Mutating a minibinder against thioredoxin

The target is thioredoxin from Eubacteriales: MKAMEINREQFEQMVNGEKAVLIDFWAPWCGYCRRLGPAYEKIAEEYNGGGLLTVGKVNIDEEKELAEKEKIEVIPTLVLYKNGTAVDSIVAPESKAMIEAFIEQALKK

The starting minibinder is: NPNKDFRDVFVVTPEDKDLSEAEVEAKFDRILAKMKKGGHVFSEEEEKDMRRQFFDLIEEVKKENQ

The two are predicted to dock like this:
Amino acid sequence: MKAMEINREQFEQMVNGEKAVLIDFWAPWCGYCRRLGPAYEKIAEEYNGGGLLTVGKVNIDEEKELAEKEKIEVIPTLVLYKNGTAVDSIVAPESKAMIEAFIEQALKK
Amino acid sequence: NPNKDFRDVFVVTPEDKDLSEAEVEAKFDRILAKMKKGGHVFSEEEEKDMRRQFFDLIEEVKKENQ
């Protein structure tokens, strides 16, 4: 399943839910974001539909208040949320393997 | 590379117009550190160019709101 495109209302519902949530904060004008896209969609296909993690993305141009509230200063930023709180983040990971390692470590926190 | 554009990773808002010089430097340092955590390796010249581009972008925000 592809990464979910998430608005502010969906974000609030998902991060306060029972599953961990991975969010890619991105923008269409961002070169690093476009390069990350294929690897991130593979992560979404592997994790969405399972019971462990919901994988989504937020376009910061469409959700400026959300990006500001979450203190997104650089993109792409991947944030892992558990129990309503951000537990860790990584910026512009260069590979799917780095994203996988990030997820595994952040889930243990 | 003179065509390397780092500006498209920075998230700049109108509120950045109120940042002091020290706060601008701190914001850049946080951004650079986060990118390095993501596995990026930058030469000294690349870091200088990123810093210049970030500071130019903040200056543009300050001028646009005068």

All structures here are computer models, and the binding outcomes are predicted from them rather than measured.

1. V11W with R30D ranks far lower than the starting design, which remains the baseline. The binder's loop residue Val11 nestles among target Ile60 and Ile72 through Ile75, while Arg30, on its second helix, forms a salt bridge with target Glu73. The variant cannot be placed reliably on the target. Tryptophan may be too bulky for the site, and aspartate would be expected to repel Glu73.

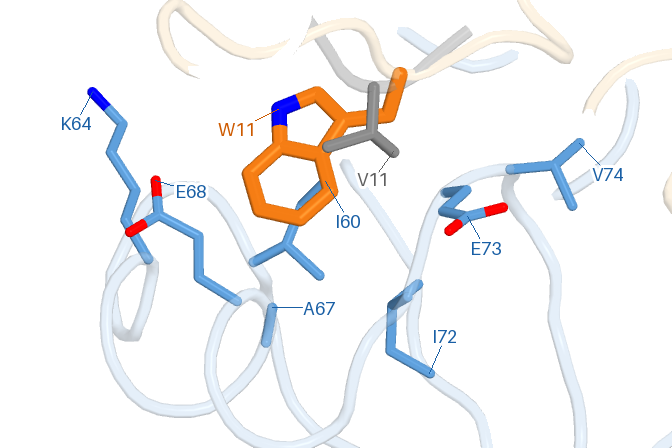
V11W, with the old side chain in gray, the new one in orange, and target residues including Ile60, Ile72 and Val74 in blue. Only one of the repeated predictions is pictured each time, with dashes for its possible hydrogen bonds; the discussion ignores those that don't recur across predictions.

2. D8S with K34F ranks lower than the baseline. In the binder's loop, Ser8 keeps the aspartate's contact with target Trp29 and its hydrogen bond to the Gly31 backbone, but no longer reaches Cys30. On the second helix, Phe34 rests against target Val91 as lysine did, without the salt bridge to Glu73. Either mutation could be responsible.

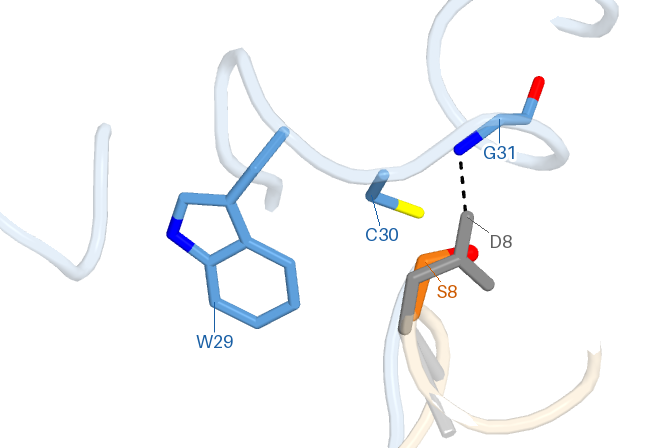
D8S beside target Trp29, Cys30 and Gly31.

3. R30Q and I31Q, neighbors on the second helix, give a much lower rank. Gln30 only grazes target Glu73, where arginine paired with its charge. Gln31 still lies against target Glu73 and Val74 and adds a hydrogen bond to the Glu73 backbone, while binder Val11 loses touch with target Ile72. The new bond apparently cannot make up for losing both a positive charge and a hydrophobic side chain.

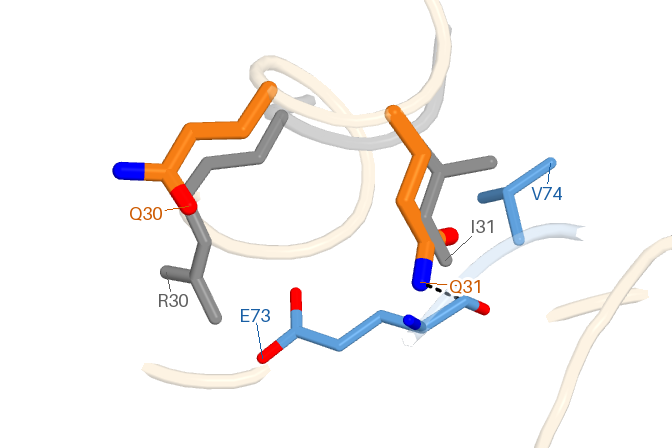
R30Q and I31Q with target Glu73 and Val74.

4. K4G with V9I leaves the rank essentially unchanged, and neither loop mutation is kept. Binder Lys4 only brushed target Tyr32, so glycine has little to lose. Ile9 reproduces the valine's contacts with target Tyr32 and Val74 and its backbone hydrogen bond with Ile75. The extra carbon seems to add nothing.

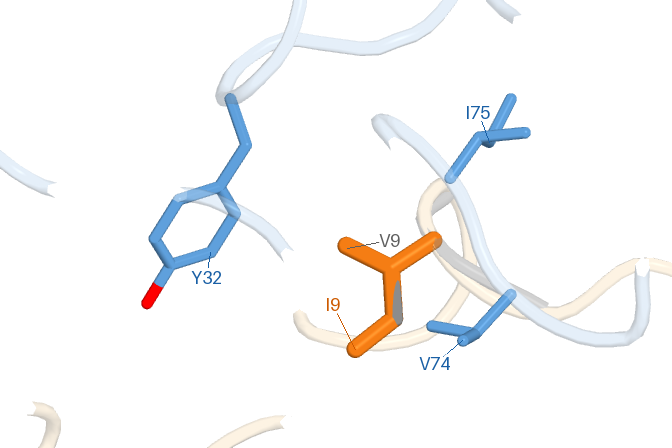
V9I among target Tyr32, Val74 and Ile75.

5. The variant carrying V11T and K34L ranks far lower. Threonine is close to valine in shape but polar: Thr11 makes new hydrogen bonds to the target backbone at Ile72 and Glu73, yet gives up packing against Ile60 and Ile72. Leu34 retains target Val91 but cannot pair with Glu73. Poorer hydrophobic packing at position 11 is a plausible cause, though it is not isolated here.

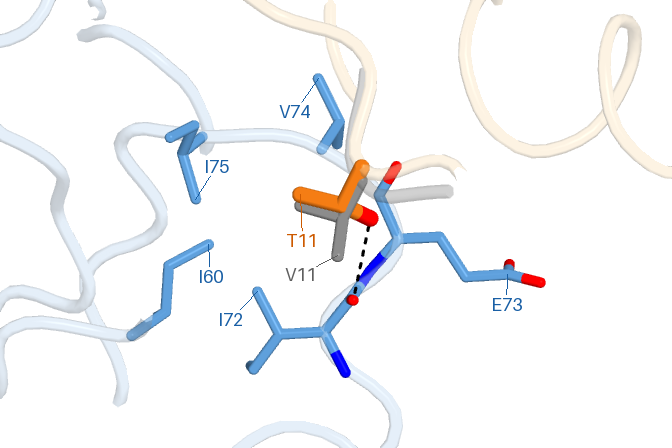
V11T with target Ile60 and Ile72 through Ile75.

6. K27E with M35R also ranks far below the baseline. Both sit on the second helix, where Lys27 lay against target Glu73 and Met35 against Val74. The modeling yields no dependable arrangement for this variant. Chemistry suggests two difficulties: an acid placed beside an acid, and a charged arginine placed on a nonpolar surface.

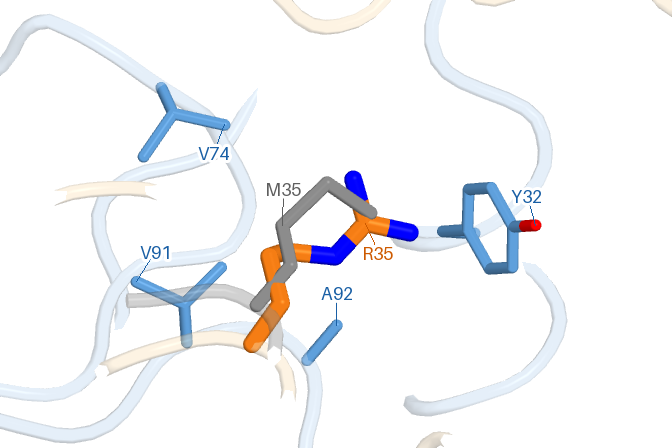
M35R near target Tyr32, Val74, Val91 and Ala92.

7. With V11S and I31T, the rank is far lower. The binder shifts on the target: Ser11 leaves the valine's site for target Trp29, and Thr31 keeps Val74 but loses Glu73. Binder Asp8 lets go of target Trp29, Cys30 and Gly31, while binder Lys34 gains contacts along the target strand from Ser89 to Val91. Smaller, polar residues at 11 and 31 seem unable to anchor the original placement.

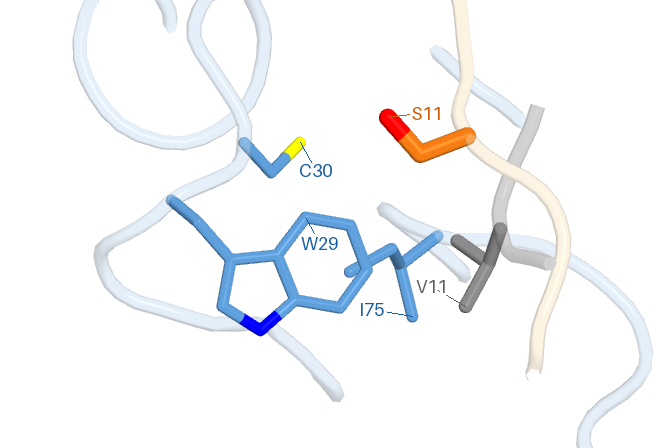
V11S near target Trp29, Cys30 and Ile75, with the old binder laid onto the new pose.

8. E21D with M35F ranks higher and becomes the baseline. Both are on the second helix, but position 21 has no lasting contact with the target before or after. Where Met35 touched target Val74, Phe35 spans Val74 and Val91. A broad, rigid ring covering more nonpolar surface is the likelier source of the gain, although E21D may contribute.

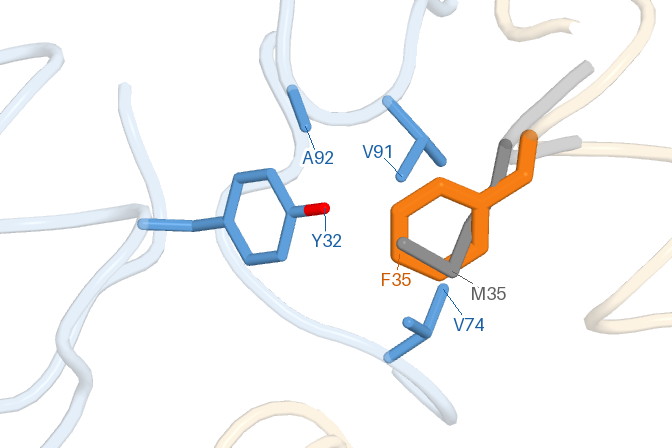
M35F near target Tyr32, Val74, Val91 and Ala92.

9. D8I with H40F ranks far lower than the new baseline. Ile8 merely skims the target from Trp29 to Tyr32, and its side chain cannot hydrogen bond to Gly31. In the loop after the second helix, Phe40 keeps the histidine's packing against target Ala92 and Glu94 but loses its bond to the Ala92 backbone. Each mutation removes a polar contact, so this variant alone cannot separate them.

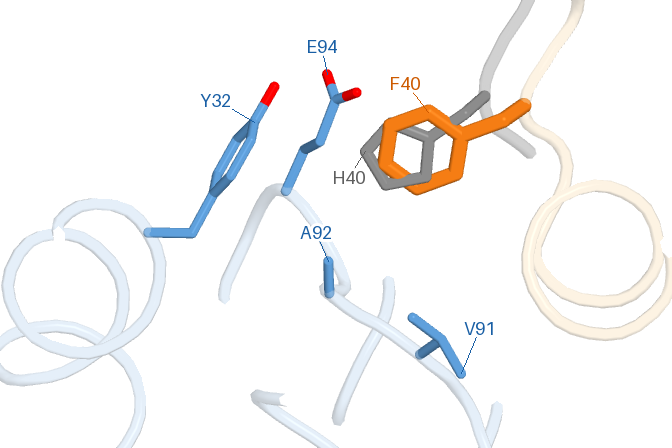
H40F with target Tyr32, Val91, Ala92 and Glu94.

10. E15D and K37R together rank about level with the baseline and are not adopted. On the first helix, the shorter Asp15 no longer sits near the like charge of target Glu68. On the second, Arg37 loses the lysine's salt bridge to target Asp88 and hydrogen bond to the Ser89 backbone. The effects may cancel, or both may be small.

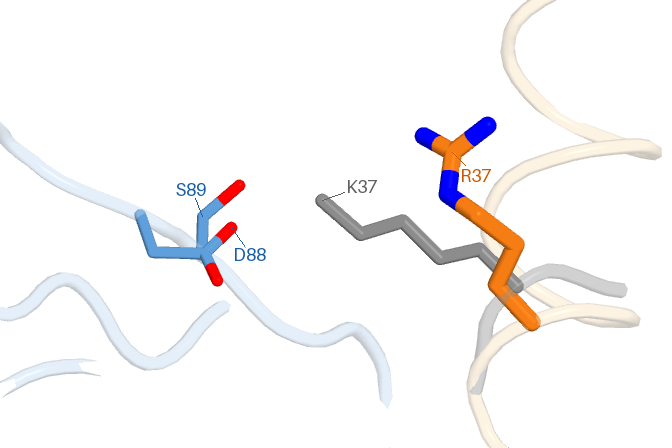
K37R beside target Asp88 and Ser89.

11. D8V with V11K ranks far lower. No trustworthy complex emerges, so only the old contacts offer guidance. Val8 lacks the polar group that bonded to target Gly31, and Lys11 would bring a long, charged side chain into a site lined by target Ile60, Ile72 and Ile75.

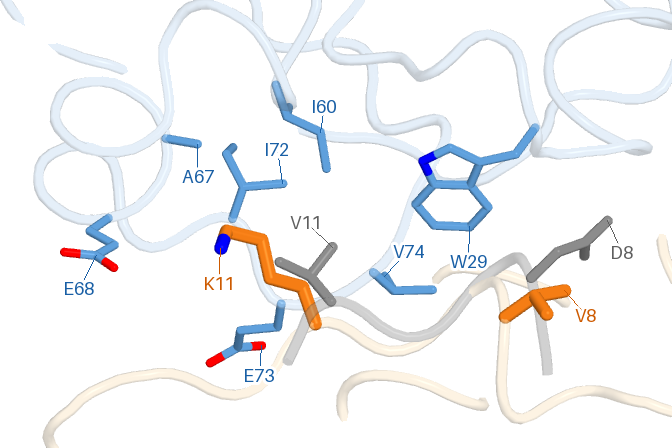
V11K and D8V with target residues including Trp29, Ile60, Ile72 and Val74.

12. G38A with E59D makes no appreciable difference to the rank, and the baseline stands. On the second helix, Ala38 settles against target Ile90, which glycine only grazed. Position 59, on the third helix, stays clear of the target. Binder Glu15 also ceases to lie near target Glu68, but these changes bring no evident benefit.

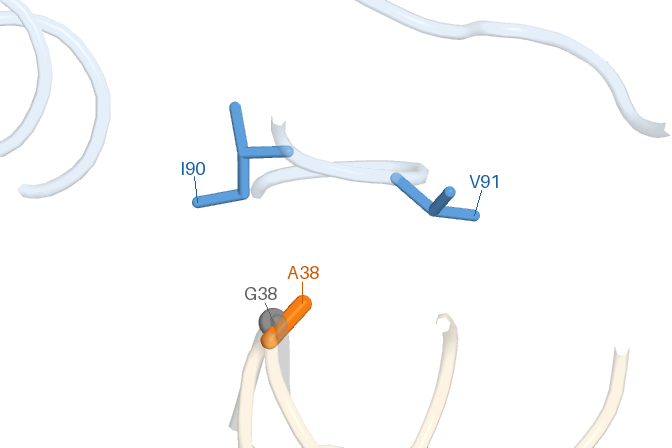
G38A beside target Ile90 and Val91.

13. V9T with H40F ranks higher, and both mutations join the baseline. Thr9 keeps target Tyr32 and the backbone bond with Ile75 but loses Val74. Phe40 trades the hydrogen bond to target Ala92 for contact with Tyr32, while still touching Ala92 and Glu94. Packing between aromatic rings may help, though neither mutation can be credited alone. Since H40F is tolerated here, D8I looks the likelier liability in variant 9.

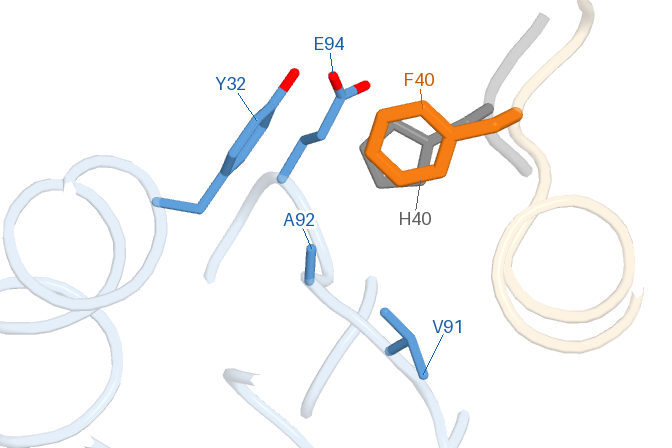
H40F among target Tyr32, Val91, Ala92 and Glu94.

14. Combining R30P and K34I sends the rank far lower. Both positions lose their salt bridges to target Glu73, though Ile34 still touches Val91. Proline also tends to distort a helix, which may explain the more distant losses: binder Val11 parts from target Ile72, and binder Phe40 from target Glu94.

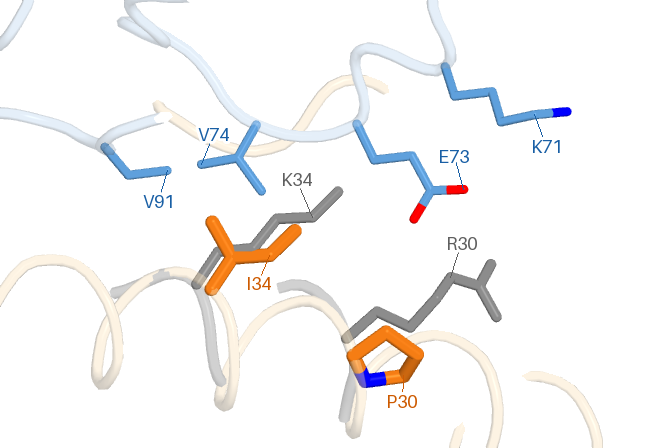
K34I and R30P with target Lys71, Glu73, Val74 and Val91.

15. D8Y with K34F ranks far lower. Tyr8 touches target Trp29 but not Cys30, and Phe34 keeps target Val91 while losing Glu73, which now pairs with binder Lys27. K34F was also part of the milder drop in variant 2, hinting that bulky tyrosine suits position 8 less than serine does, although the baselines differ.

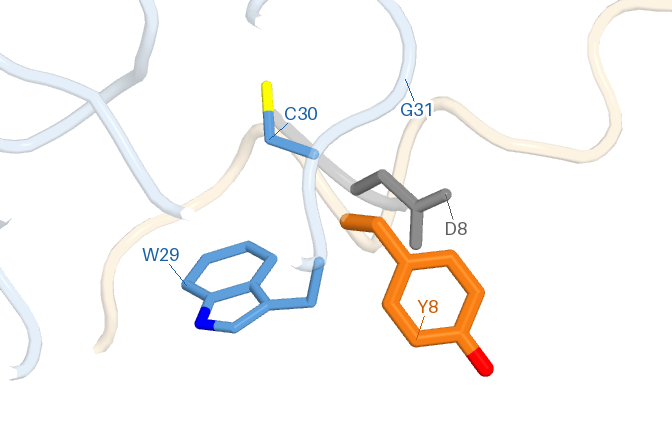
D8Y beside target Trp29, Cys30 and Gly31.

16. For E15L with F35Q, the rank is much lower. Leu15 removes a like charge near target Glu68, which should be harmless. Polar Gln35, however, keeps target Val91 and loses Val74. Binder Phe6 and Phe40 both come away from target Tyr32, and binder Lys37 loses its bond to target Ser89. The Phe35 ring may therefore support the surrounding interface as well.

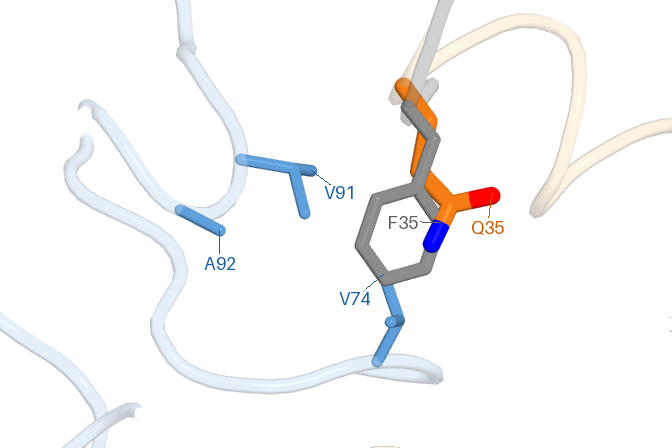
F35Q near target Val74, Val91 and Ala92.

17. K27R with F54L ranks higher and is carried forward as the baseline. Arg27 keeps the lysine's packing against target Glu73 and adds a salt bridge, while binder Lys34 gives up its own bridge to that residue. Arginine's broad charged group may engage the carboxylate more favorably. Position 54, on the third helix, makes no sustained target contact, but an effect through the binder's fold is possible.

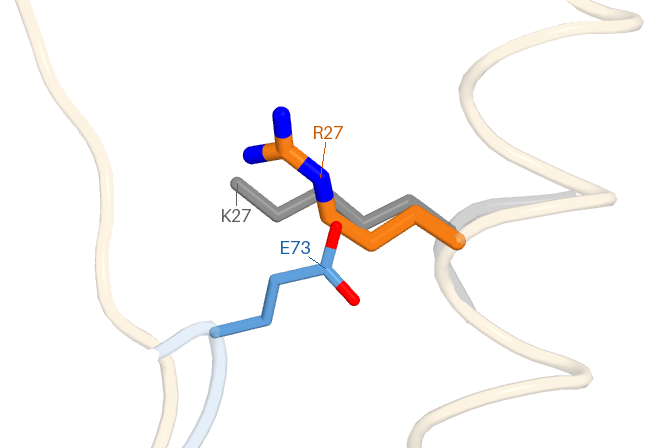
K27R beside target Glu73.

18. N3K with T9I ranks lower. Loop position 3 stays off the target. Ile9 regains target Val74 and keeps Tyr32 and the Ile75 backbone bond, but binder Phe6 loses contact with Tyr32. The larger side chain may unsettle the loop, though the contacts do not clearly explain the drop, since isoleucine seemed no worse than valine in variant 4.

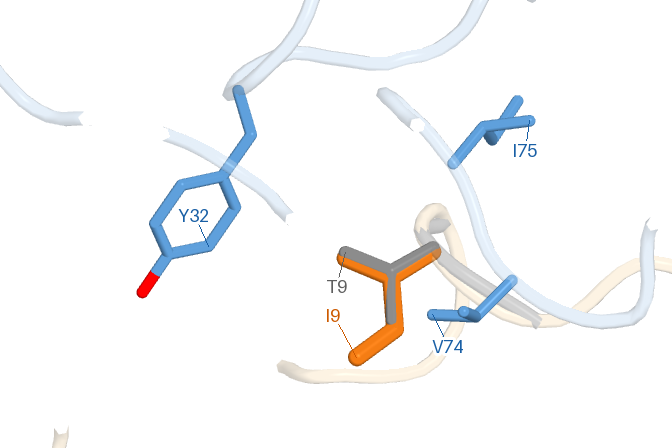
T9I among target Tyr32, Val74 and Ile75.

19. D8E and R27A place the variant lower than the baseline. Glu8 preserves the charge and the hydrogen bond to target Gly31, but the longer side chain loses the fit against Trp29 and Cys30. Ala27 scarcely reaches target Glu73, which pairs with binder Lys34 again. That restored bridge apparently does not offset the losses.

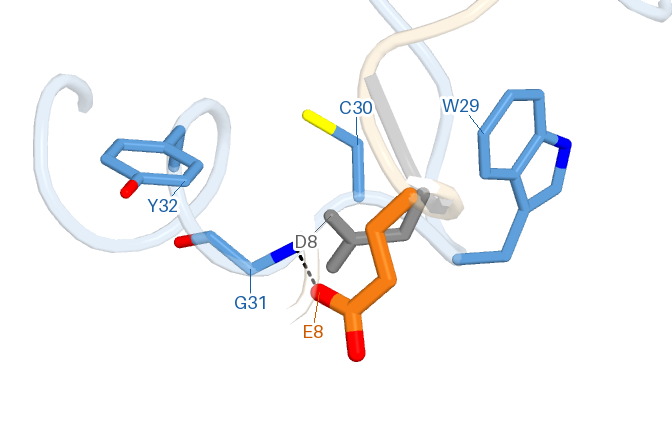
D8E with target Trp29, Cys30, Gly31 and Tyr32.

The best design overall is variant 17, which carries V9T, E21D, K27R, M35F, H40F and F54L. It ranks far higher than the starting design, and its interface is predicted with confidence.

Its sequence is: NPNKDFRDTFVVTPEDKDLSDAEVEARFDRILAKFKKGGFVFSEEEEKDMRRQLFDLIEEVKKENQ

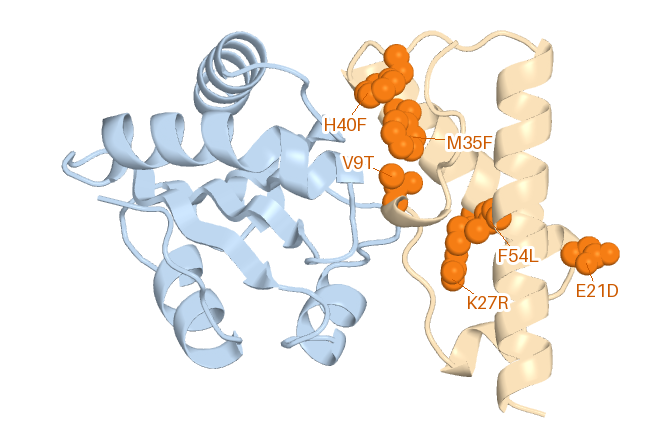
The final complex, with the target in pale blue, the binder in pale orange, and side chains that differ from the start as orange spheres.

Against this thioredoxin, the predictions favor a binder loop that pairs backbone to backbone with the target, through position 9 to target Ile75 and position 11 to target Glu73. Position 11 does best with a compact hydrophobic valine, as every variant with a bulkier, polar or charged residue there ranks far lower. Position 8 favors a short aspartate that fits against target Trp29 and Cys30 while bonding to Gly31. Position 9 accepts beta-branched side chains, with threonine in the best design.

On the second helix, the models prefer hydrophobic Ile31 and Phe35 over target Val74, with the ring extending to Val91, and positive charge around target Glu73, supplied by Arg27 and Arg30. Binder Lys34 lies against target Val91; its salt bridge appears dispensable with Arg27 present, yet every variant replacing it ranks lower. Binder Phe6 and Phe40 add aromatic contacts with target Tyr32, while positions 15, 37 and 38 appear to tolerate conservative changes.

The predictions argue against acidic residues facing target Glu73, polar or charged residues at binder positions 11, 31 and 35, hydrophobic replacements for Asp8, and proline within the second helix. Because the mutations come in pairs, these preferences are inferred from patterns across the variants.